The target was a heme-binding protein from Pseudomonadota: MSKMKQKLFAGFFAAGSMVVAFSAGAQVSTSGYVLPMNLALQGALEAVQTCAAKGYDVTATVVDVAGTPQVVLRGDHATIHTKDTAYRKAYTIVTMGPIFHLDVTSQFLDTLAKYPPLAAQGLAATPNVLALPGGAAIKVHDEIVAGIGVGGSPGGDKDEACAKAGVAKIQAGLPH

The starting design was a 77-residue minibinder: SISPEDLKKAKEILKKAYKKYAKNPEAIKLLDEAIKEAKKGNFKKAFEIAGKLPPLDPKYARFQKAQLNFAIVIIAN

The predicted pose of the binder on its target:
Amino acid sequence: MSKMKQKLFAGFFAAGSMVVAFSAGAQVSTSGYVLPMNLALQGALEAVQTCAAKGYDVTATVVDVAGTPQVVLRGDHATIHTKDTAYRKAYTIVTMGPIFHLDVTSQFLDTLAKYPPLAAQGLAATPNVLALPGGAAIKVHDEIVAGIGVGGSPGGDKDEACAKAGVAKIQAGLPH
Amino acid sequence: SISPEDLKKAKEILKKAYKKYAKNPEAIKLLDEAIKEAKKGNFKKAFEIAGKLPPLDPKYARFQKAQLNFAIVIIAN
């Protein structure tokens, strides 16, 4: 029996585990809000158009809290790899975001920089996670309810600026 | 270093997973094997093994898988 199993069982109290505050806002949506497709589309479109105005051909992808794609917009001339990178940045925000309280995926890089190298490598190697700037959280009352990812700019910081523009576009349409 | 908050989150995730799989010996074996591989630094193998686990909640399977993989990495370090 591993030390981890023994510690988990030895320290466990039923009443203590019933204090679900550890899992409430960080693990699964507690608001019950589902981002409407129309707002997801508006956010994705704004992200693509903001980048296009700067000469960047990008894909923007919005995913729900389950990581399921809701909207995928390939801007004109965006290359095939942007399908993967935009999705994985959005996926990273809805999966790692609740764990690390992320607004954007560049903050995930800041988190990894504080970790021991092997732990950082392990987190970055997590399936469908992409430790690059360019993802942004869509939040209702500080809860991540969707994620937007952008890929194709000459640098993830430029992708991320476009993702944030998409979030800003739809902010007034979200519950307050 | 790994923050006390993140270590606490990792331990809680694993505790819930072991409780949920308590009556599923195959799932317990897979989880143990995934942690063992992660402790060797074999994260790709660990995630492949953990990927065989039945979902704890089919509606949120991708999110729960990401949380479980986070916890496996943290406990291994």
């Amino acid at each position: 029996m591993s030390k981890m199993k023994q510690k988990l069982f030895a320290g466990f109290f039923a009443a203590g585990s019933m204090v679900v505050a550890f899992s409430a806002g960080a693990q699964v949506s507690t608001s019950g809000y589902v981002l409407p497709m129309n707002l997801a589309l508006q956010g994705a479109l704004e992200a693509v158009q903001t980048c296009a105005a700067k000469g960047y051909d990008v894909t923007a992808t919005v995913v729900d809290v389950a990581g399921t794609p809701q909207v995928v917009l390939r801007g004109d001339h965006a290359t095939i790899h942007t399908k993967d990178t935009a999705y994985r940045k959005a996926y990273t925000i809805v999966t790692m975001g609740p764990i690390f309280h992320l607004d954007v995926t560049s903050q995930f890089l800041d988190t990894l920089a504080k970790y021991p190298p092997l732990a950082a490598q392990g987190l970055a190697a997590t399936p469908n996670v992409l430790a690059l700037p360019g993802g942004a959280a869509i939040k209702v009352h500080d809860e991540i309810v969707a994620g937007i990812g952008v890929g194709g700019s000459p640098g993830g910081d430029k992708d991320e600026a476009c993702a944030k523009a998409g979030v800003a576009k739809i902010q007034a349409g979200l519950p307050h | 270093s790994i923050s006390p908050e993140d270590l606490k989150k990792a331990k809680e995730i694993l505790k819930k997973a072991y409780k949920k799989y308590a009556k599923n010996p195959e799932a317990i074996k897979l989880l143990d094997e995934a942690i063992k591989e992660a402790k060797k630094g074999n994260f790709k193998k660990a995630f492949e093994i953990a990927g065989k686990l039945p979902p704890l909640d089919p509606k949120y399977a991708r999110f729960q898988k990401a949380q479980l993989n986070f916890a496996i990495v943290i406990i291994a370090n």

The site centred on a largely hydrophobic, helical patch of the target, including I99, F100 and L123, bordered by loops carrying V28, A66, Y115 and P127. The binder laid its fourth helix across this patch, with its first and third helices alongside. Nothing here was measured: structures and outcomes alike were computed predictions. Each step altered the working design, meaning the best so far, and only improvements were kept.

## Step 1: Position 6

Against the starting design, D to H at position 6 won on predicted affinity by a wide margin. In the first helix, aspartate had hydrogen-bonded to target Y115. Histidine kept that bond and also rested against target F100, probably profiting from a ring that can do both jobs. The change was carried forward.

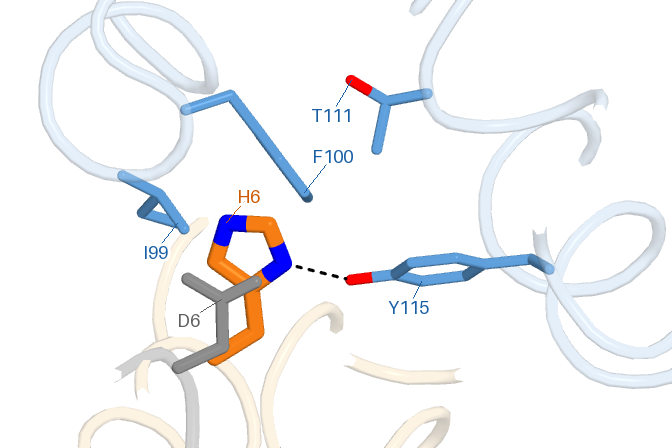
D (gray) to H (orange) at position 6, with target I99, F100, T111 and Y115 in blue. In every panel, a dashed line is a polar contact in that particular model; the text goes by what most predictions agree on, which may be fewer bonds.

## Step 2: Position 6

Put simply, H to R at position 6 made the binder stick far less tightly in the model. No reliable pose emerged, so the new contacts were unknown. Long, flexible arginine may have been a poor substitute for a compact ring beside target F100 and Y115.

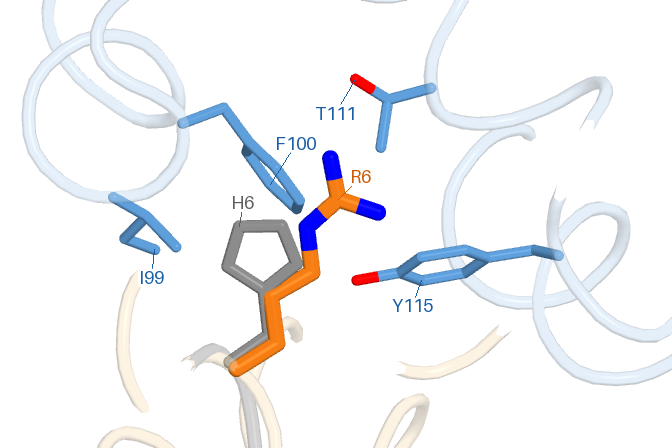
H to R at position 6, overlaid on the earlier pose near target F100 and Y115.

## Step 3: Position 19

With K to F at position 19, the variant was predicted to bind about as tightly as the working design. This first-helix lysine had no lasting partner. Phenylalanine reached target F22, but the added aromatic contact brought no evident benefit.

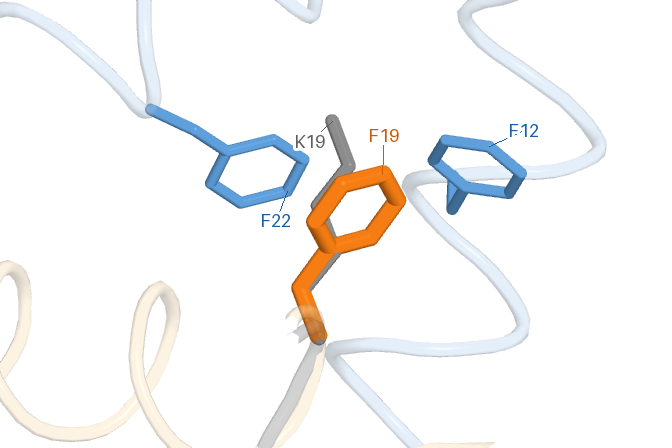
K to F at position 19, with target F12 and F22.

## Step 4: Positions 5 and 47

In predicted binding, E to S at position 5 with F to V at position 47 was far inferior to the working design. Serine lost glutamate's hydrogen bond to target H101. In the third helix, phenylalanine had covered target A125, T126 and P127, whereas the smaller valine reached only A125. The binder also shifted, and either change could have been responsible.

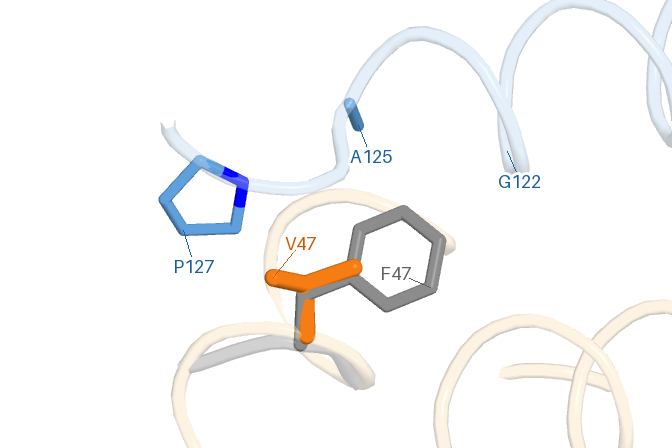
F to V at position 47, with target G122, A125 and P127.

## Step 5: Positions 9 and 60

Introduced together, K to E at position 9 and Y to N at position 60 produced a large loss in computed binding. Position 9 went from grazing target I99 to hydrogen-bonding with Q27. The binder's loop tyrosine had leaned on target V28 and A66, while asparagine only brushed A66. The pose moved, and the fourth helix lost contact with target L123 and Y115, which plausibly added to the cost.

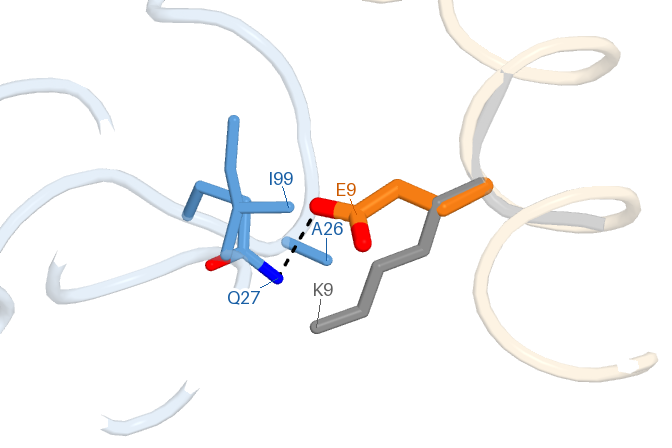
K to E at position 9, with target A26, Q27 and I99.

## Step 6: Position 43

Against the working design, F to Q at position 43 lost on predicted affinity. This third-helix ring had lain against target L118 and G122. Glutamine instead hydrogen-bonded to the G122 backbone, and the binder shifted. The polar bond apparently could not replace the hydrophobic cover.

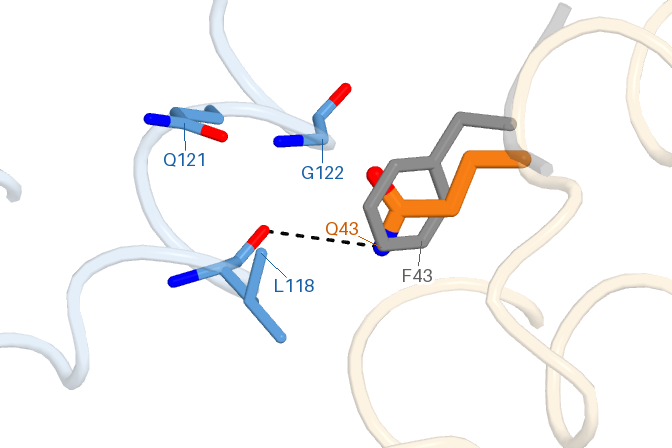
F to Q at position 43, with target L118, Q121 and G122.

## Step 7: Positions 5 and 62

E to D at position 5 with R to I at position 62 loosened the binder's modelled grip. The shorter aspartate scarcely reached target H101, losing the hydrogen bond. In the fourth helix, isoleucine kept arginine's contact with target Y91 but could not bond to T68. Either loss may have outweighed new contacts elsewhere, including a salt bridge from binder D32 to target K5.

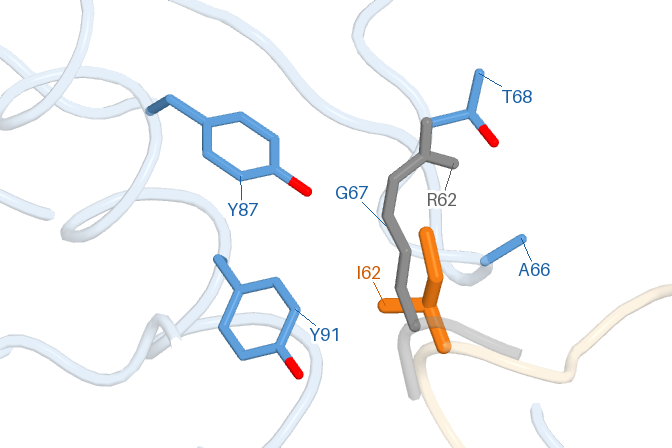
R to I at position 62, with target G67, T68 and Y91.

## Step 8: Position 67

The variant with Q to E at position 67 was predicted to bind less tightly than the working design. This fourth-helix glutamine had hydrogen-bonded to the backbone of target T95 and nestled against I99. Glutamate only skimmed target A26 and I99, probably because it lacks the amide's hydrogen-bond donor and is costly to bury.

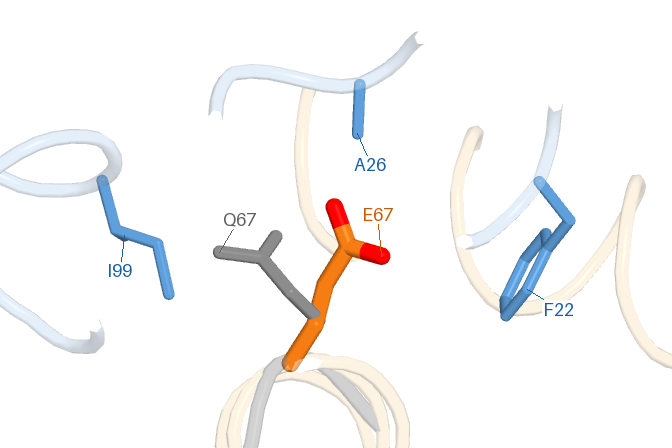
Q to E at position 67, with target F22, A26 and I99.

## Step 9: Positions 12 and 73

In expected binding, E to M at position 12 with V to K at position 73 fell far below the working design. The variant could not be placed with confidence. Binder E12 had no stable contact, whereas V73 had sat against target A119, G122 and L123, so a charge on that nonpolar patch was the likelier cause.

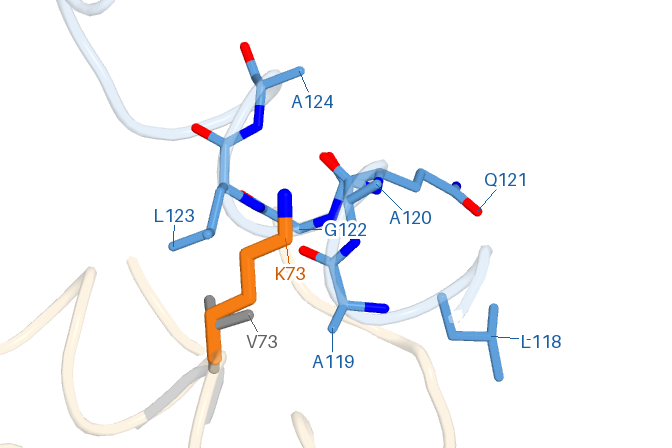
V to K at position 73, overlaid on the earlier pose near target A119, G122 and L123.

## Step 10: Position 47

Introduced into the working design, F to W at position 47 produced a loss in predicted binding. Tryptophan held on to target T126 and P127 but gave up A125, suggesting that the shape of the ring mattered more than its bulk.

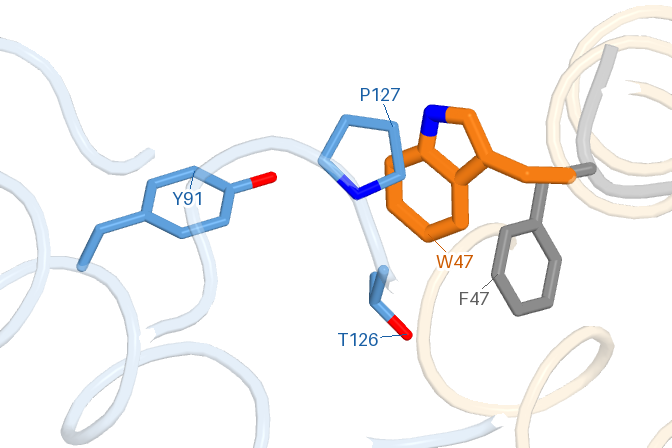
F to W at position 47, with target Y91, T126 and P127.

## Step 11: Positions 2 and 12

I to Q at position 2 with E to V at position 12 lost heavily on predicted affinity. The model found no dependable pose. Binder I2, in the opening loop, had pressed against target Y115 and P116, and polar glutamine may have suited those rings poorly. However, both variants lacking binder E12 fared badly, so that position could not be cleared.

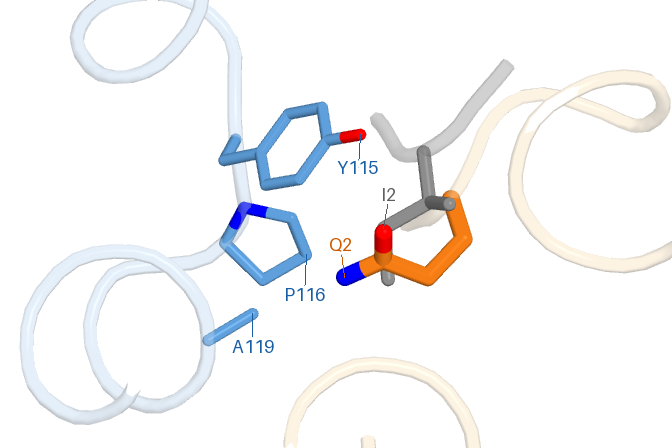
I to Q at position 2, overlaid on the earlier pose near target Y115 and P116.

## Step 12: Positions 1 and 19

S to Q at position 1 with K to M at position 19 left the binder sticking much as before in the model. Position 1 kept its backbone hydrogen bond to target K114, which needs no particular side chain. Methionine met target F9, but a new contact from position 19 again brought no apparent gain.

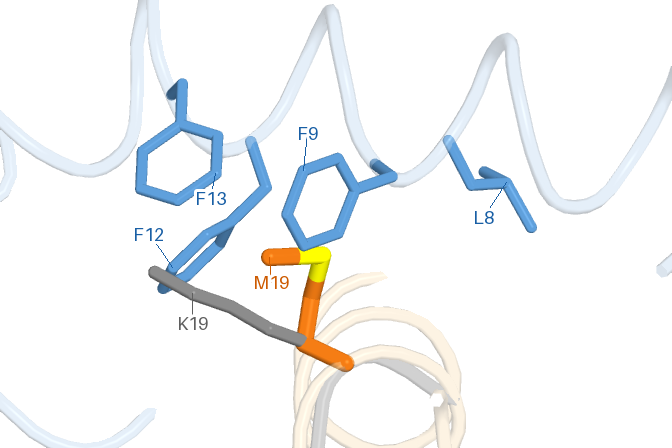
K to M at position 19, with target L8, F9, F12 and F13.

## Step 13: Positions 9 and 77

With K to I at position 9 and N to S at position 77, the variant was predicted to bind more tightly than the working design. Isoleucine settled against target I99, which lysine had hardly reached, while the binder's last residue still touched target A119. The hydrophobic pairing seemed the likelier explanation, though neither change was tested alone. Both were carried forward.

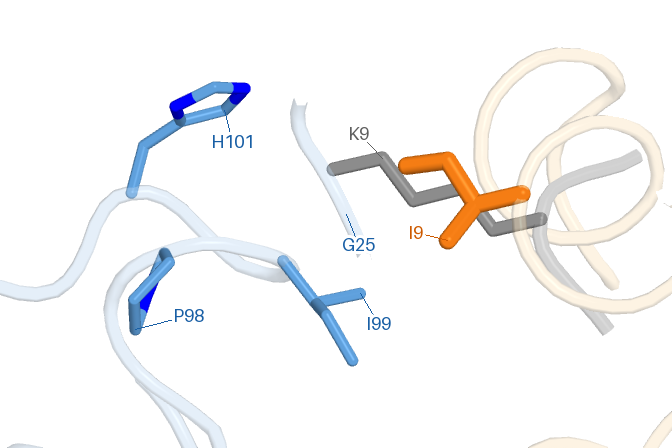
K to I at position 9, with target P98, I99 and H101.

## Step 14: Position 63

In predicted binding, F to S at position 63 was far superior to the working design. This fourth-helix phenylalanine had spread across target A26, Q27, V28, A66, V94 and T95. Serine hydrogen-bonded to the backbone of target V65, and its own backbone bonded to that of target A66. The small side chain probably let the helix sit closer to this loop, and binder Y60 now reached V65 too. The change was kept.

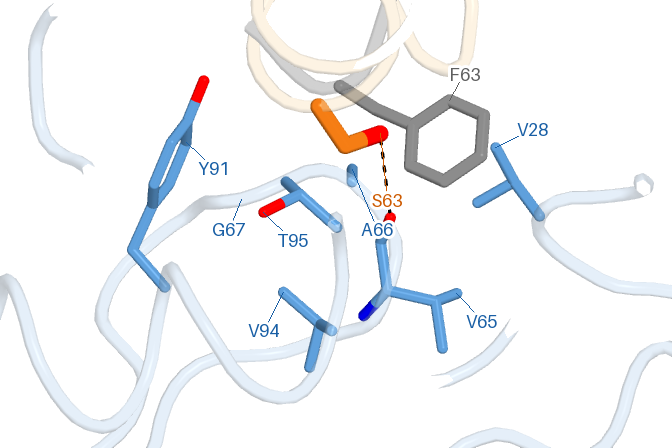
F to S at position 63, with target V28, V65, A66 and T95.

## Step 15: Positions 63 and 73

Together, S to V at position 63 and V to L at position 73 reduced computed binding. Valine touched target V28, A66 and T95 but made neither of serine's hydrogen bonds. Leucine kept the same partners at position 73, so the missing bonds were the more likely cause.

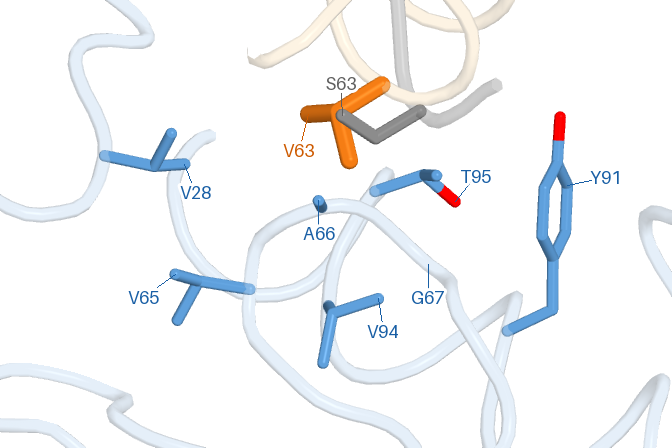
S to V at position 63, with target V28, V65, A66 and T95.

## Step 16: Position 73

Against the working design, V to I at position 73 roughly tied on predicted affinity. Both side chains met target A119, G122 and L123, a patch that seemed to tolerate the extra carbon without rewarding it. Valine stayed.

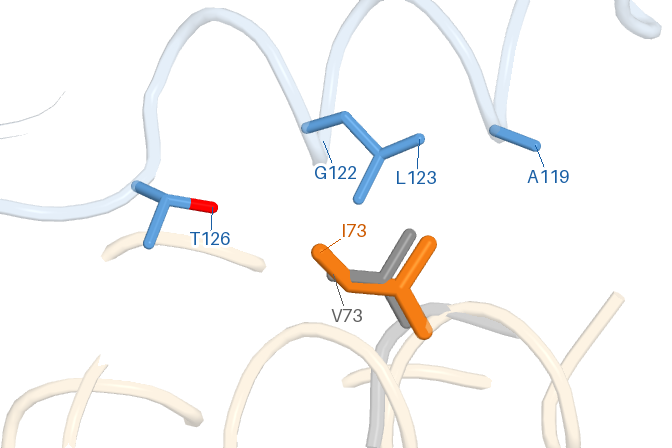
V to I at position 73, with target A119, G122 and L123.

## Step 17: Position 6

H to F at position 6 made the binder stick less tightly in the model. Phenylalanine lay against target I99, F100 and Y115 but could not make histidine's hydrogen bond to Y115. Aspartate had offered the bond without the ring, so this spot appeared to favor having both.

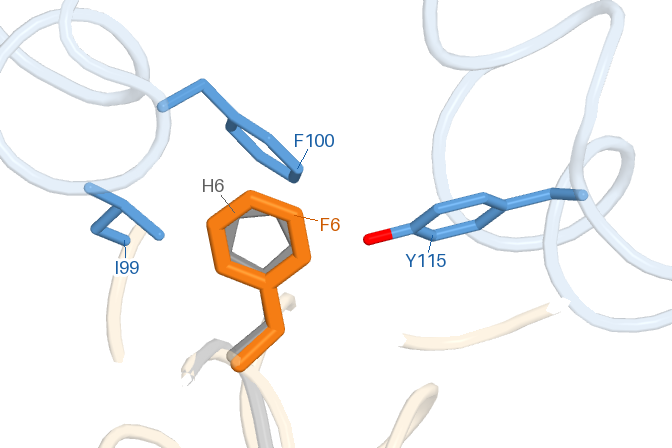
H to F at position 6, with target I99, F100 and Y115.

## Step 18: Positions 47 and 60

With F to A at position 47 and Y to W at position 60, the variant was predicted to bind far less tightly than the working design. Alanine touched only target P127, losing A125 and T126. Tryptophan kept target V65 and A66 but traded V28 and S29 for Q27. Either change could have spoiled the fit.

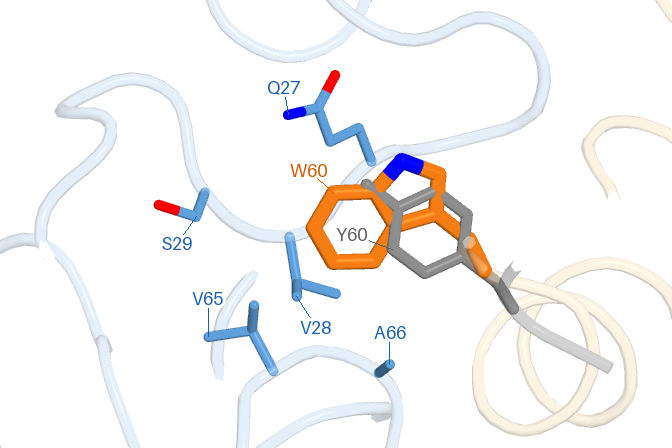
Y to W at position 60, with target Q27, V28, S29, V65 and A66.

## The final design

The best design came from step 14 and far surpassed the start in predicted binding, carrying H6, I9, S63 and S77: SISPEHLKIAKEILKKAYKKYAKNPEAIKLLDEAIKEAKKGNFKKAFEIAGKLPPLDPKYARSQKAQLNFAIVIIAS

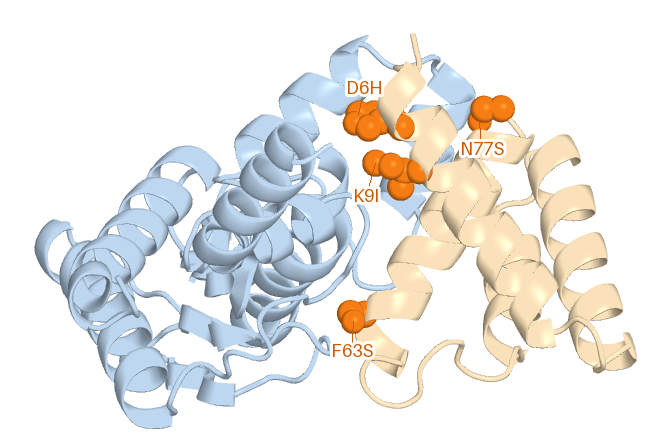
The final complex, with the target pale blue, the binder pale orange and side chains that differ from the start as orange spheres.

## What this target wants

The predictions favored nonpolar cover for the target's hydrophobic surfaces: phenylalanine at binder positions 43 and 47, valine or isoleucine at 73 and, judging from paired changes, I2, I9 and Y60. Binder F70 and I74 also lined the interface but were never varied.

They also favored well-placed polar groups: binder H6 bonding to target Y115, a small S63 against the backbone of target V65 and A66, and a neutral Q67 at the backbone of target T95. Binder E5 and R62 may have helped too.

The predictions argued against aspartate, arginine or phenylalanine at 6, glutamine at 43, tryptophan at 47, a bulky ring at 63 and an acid at 67. Less directly, they argued against small side chains at 47 and a charge at 73.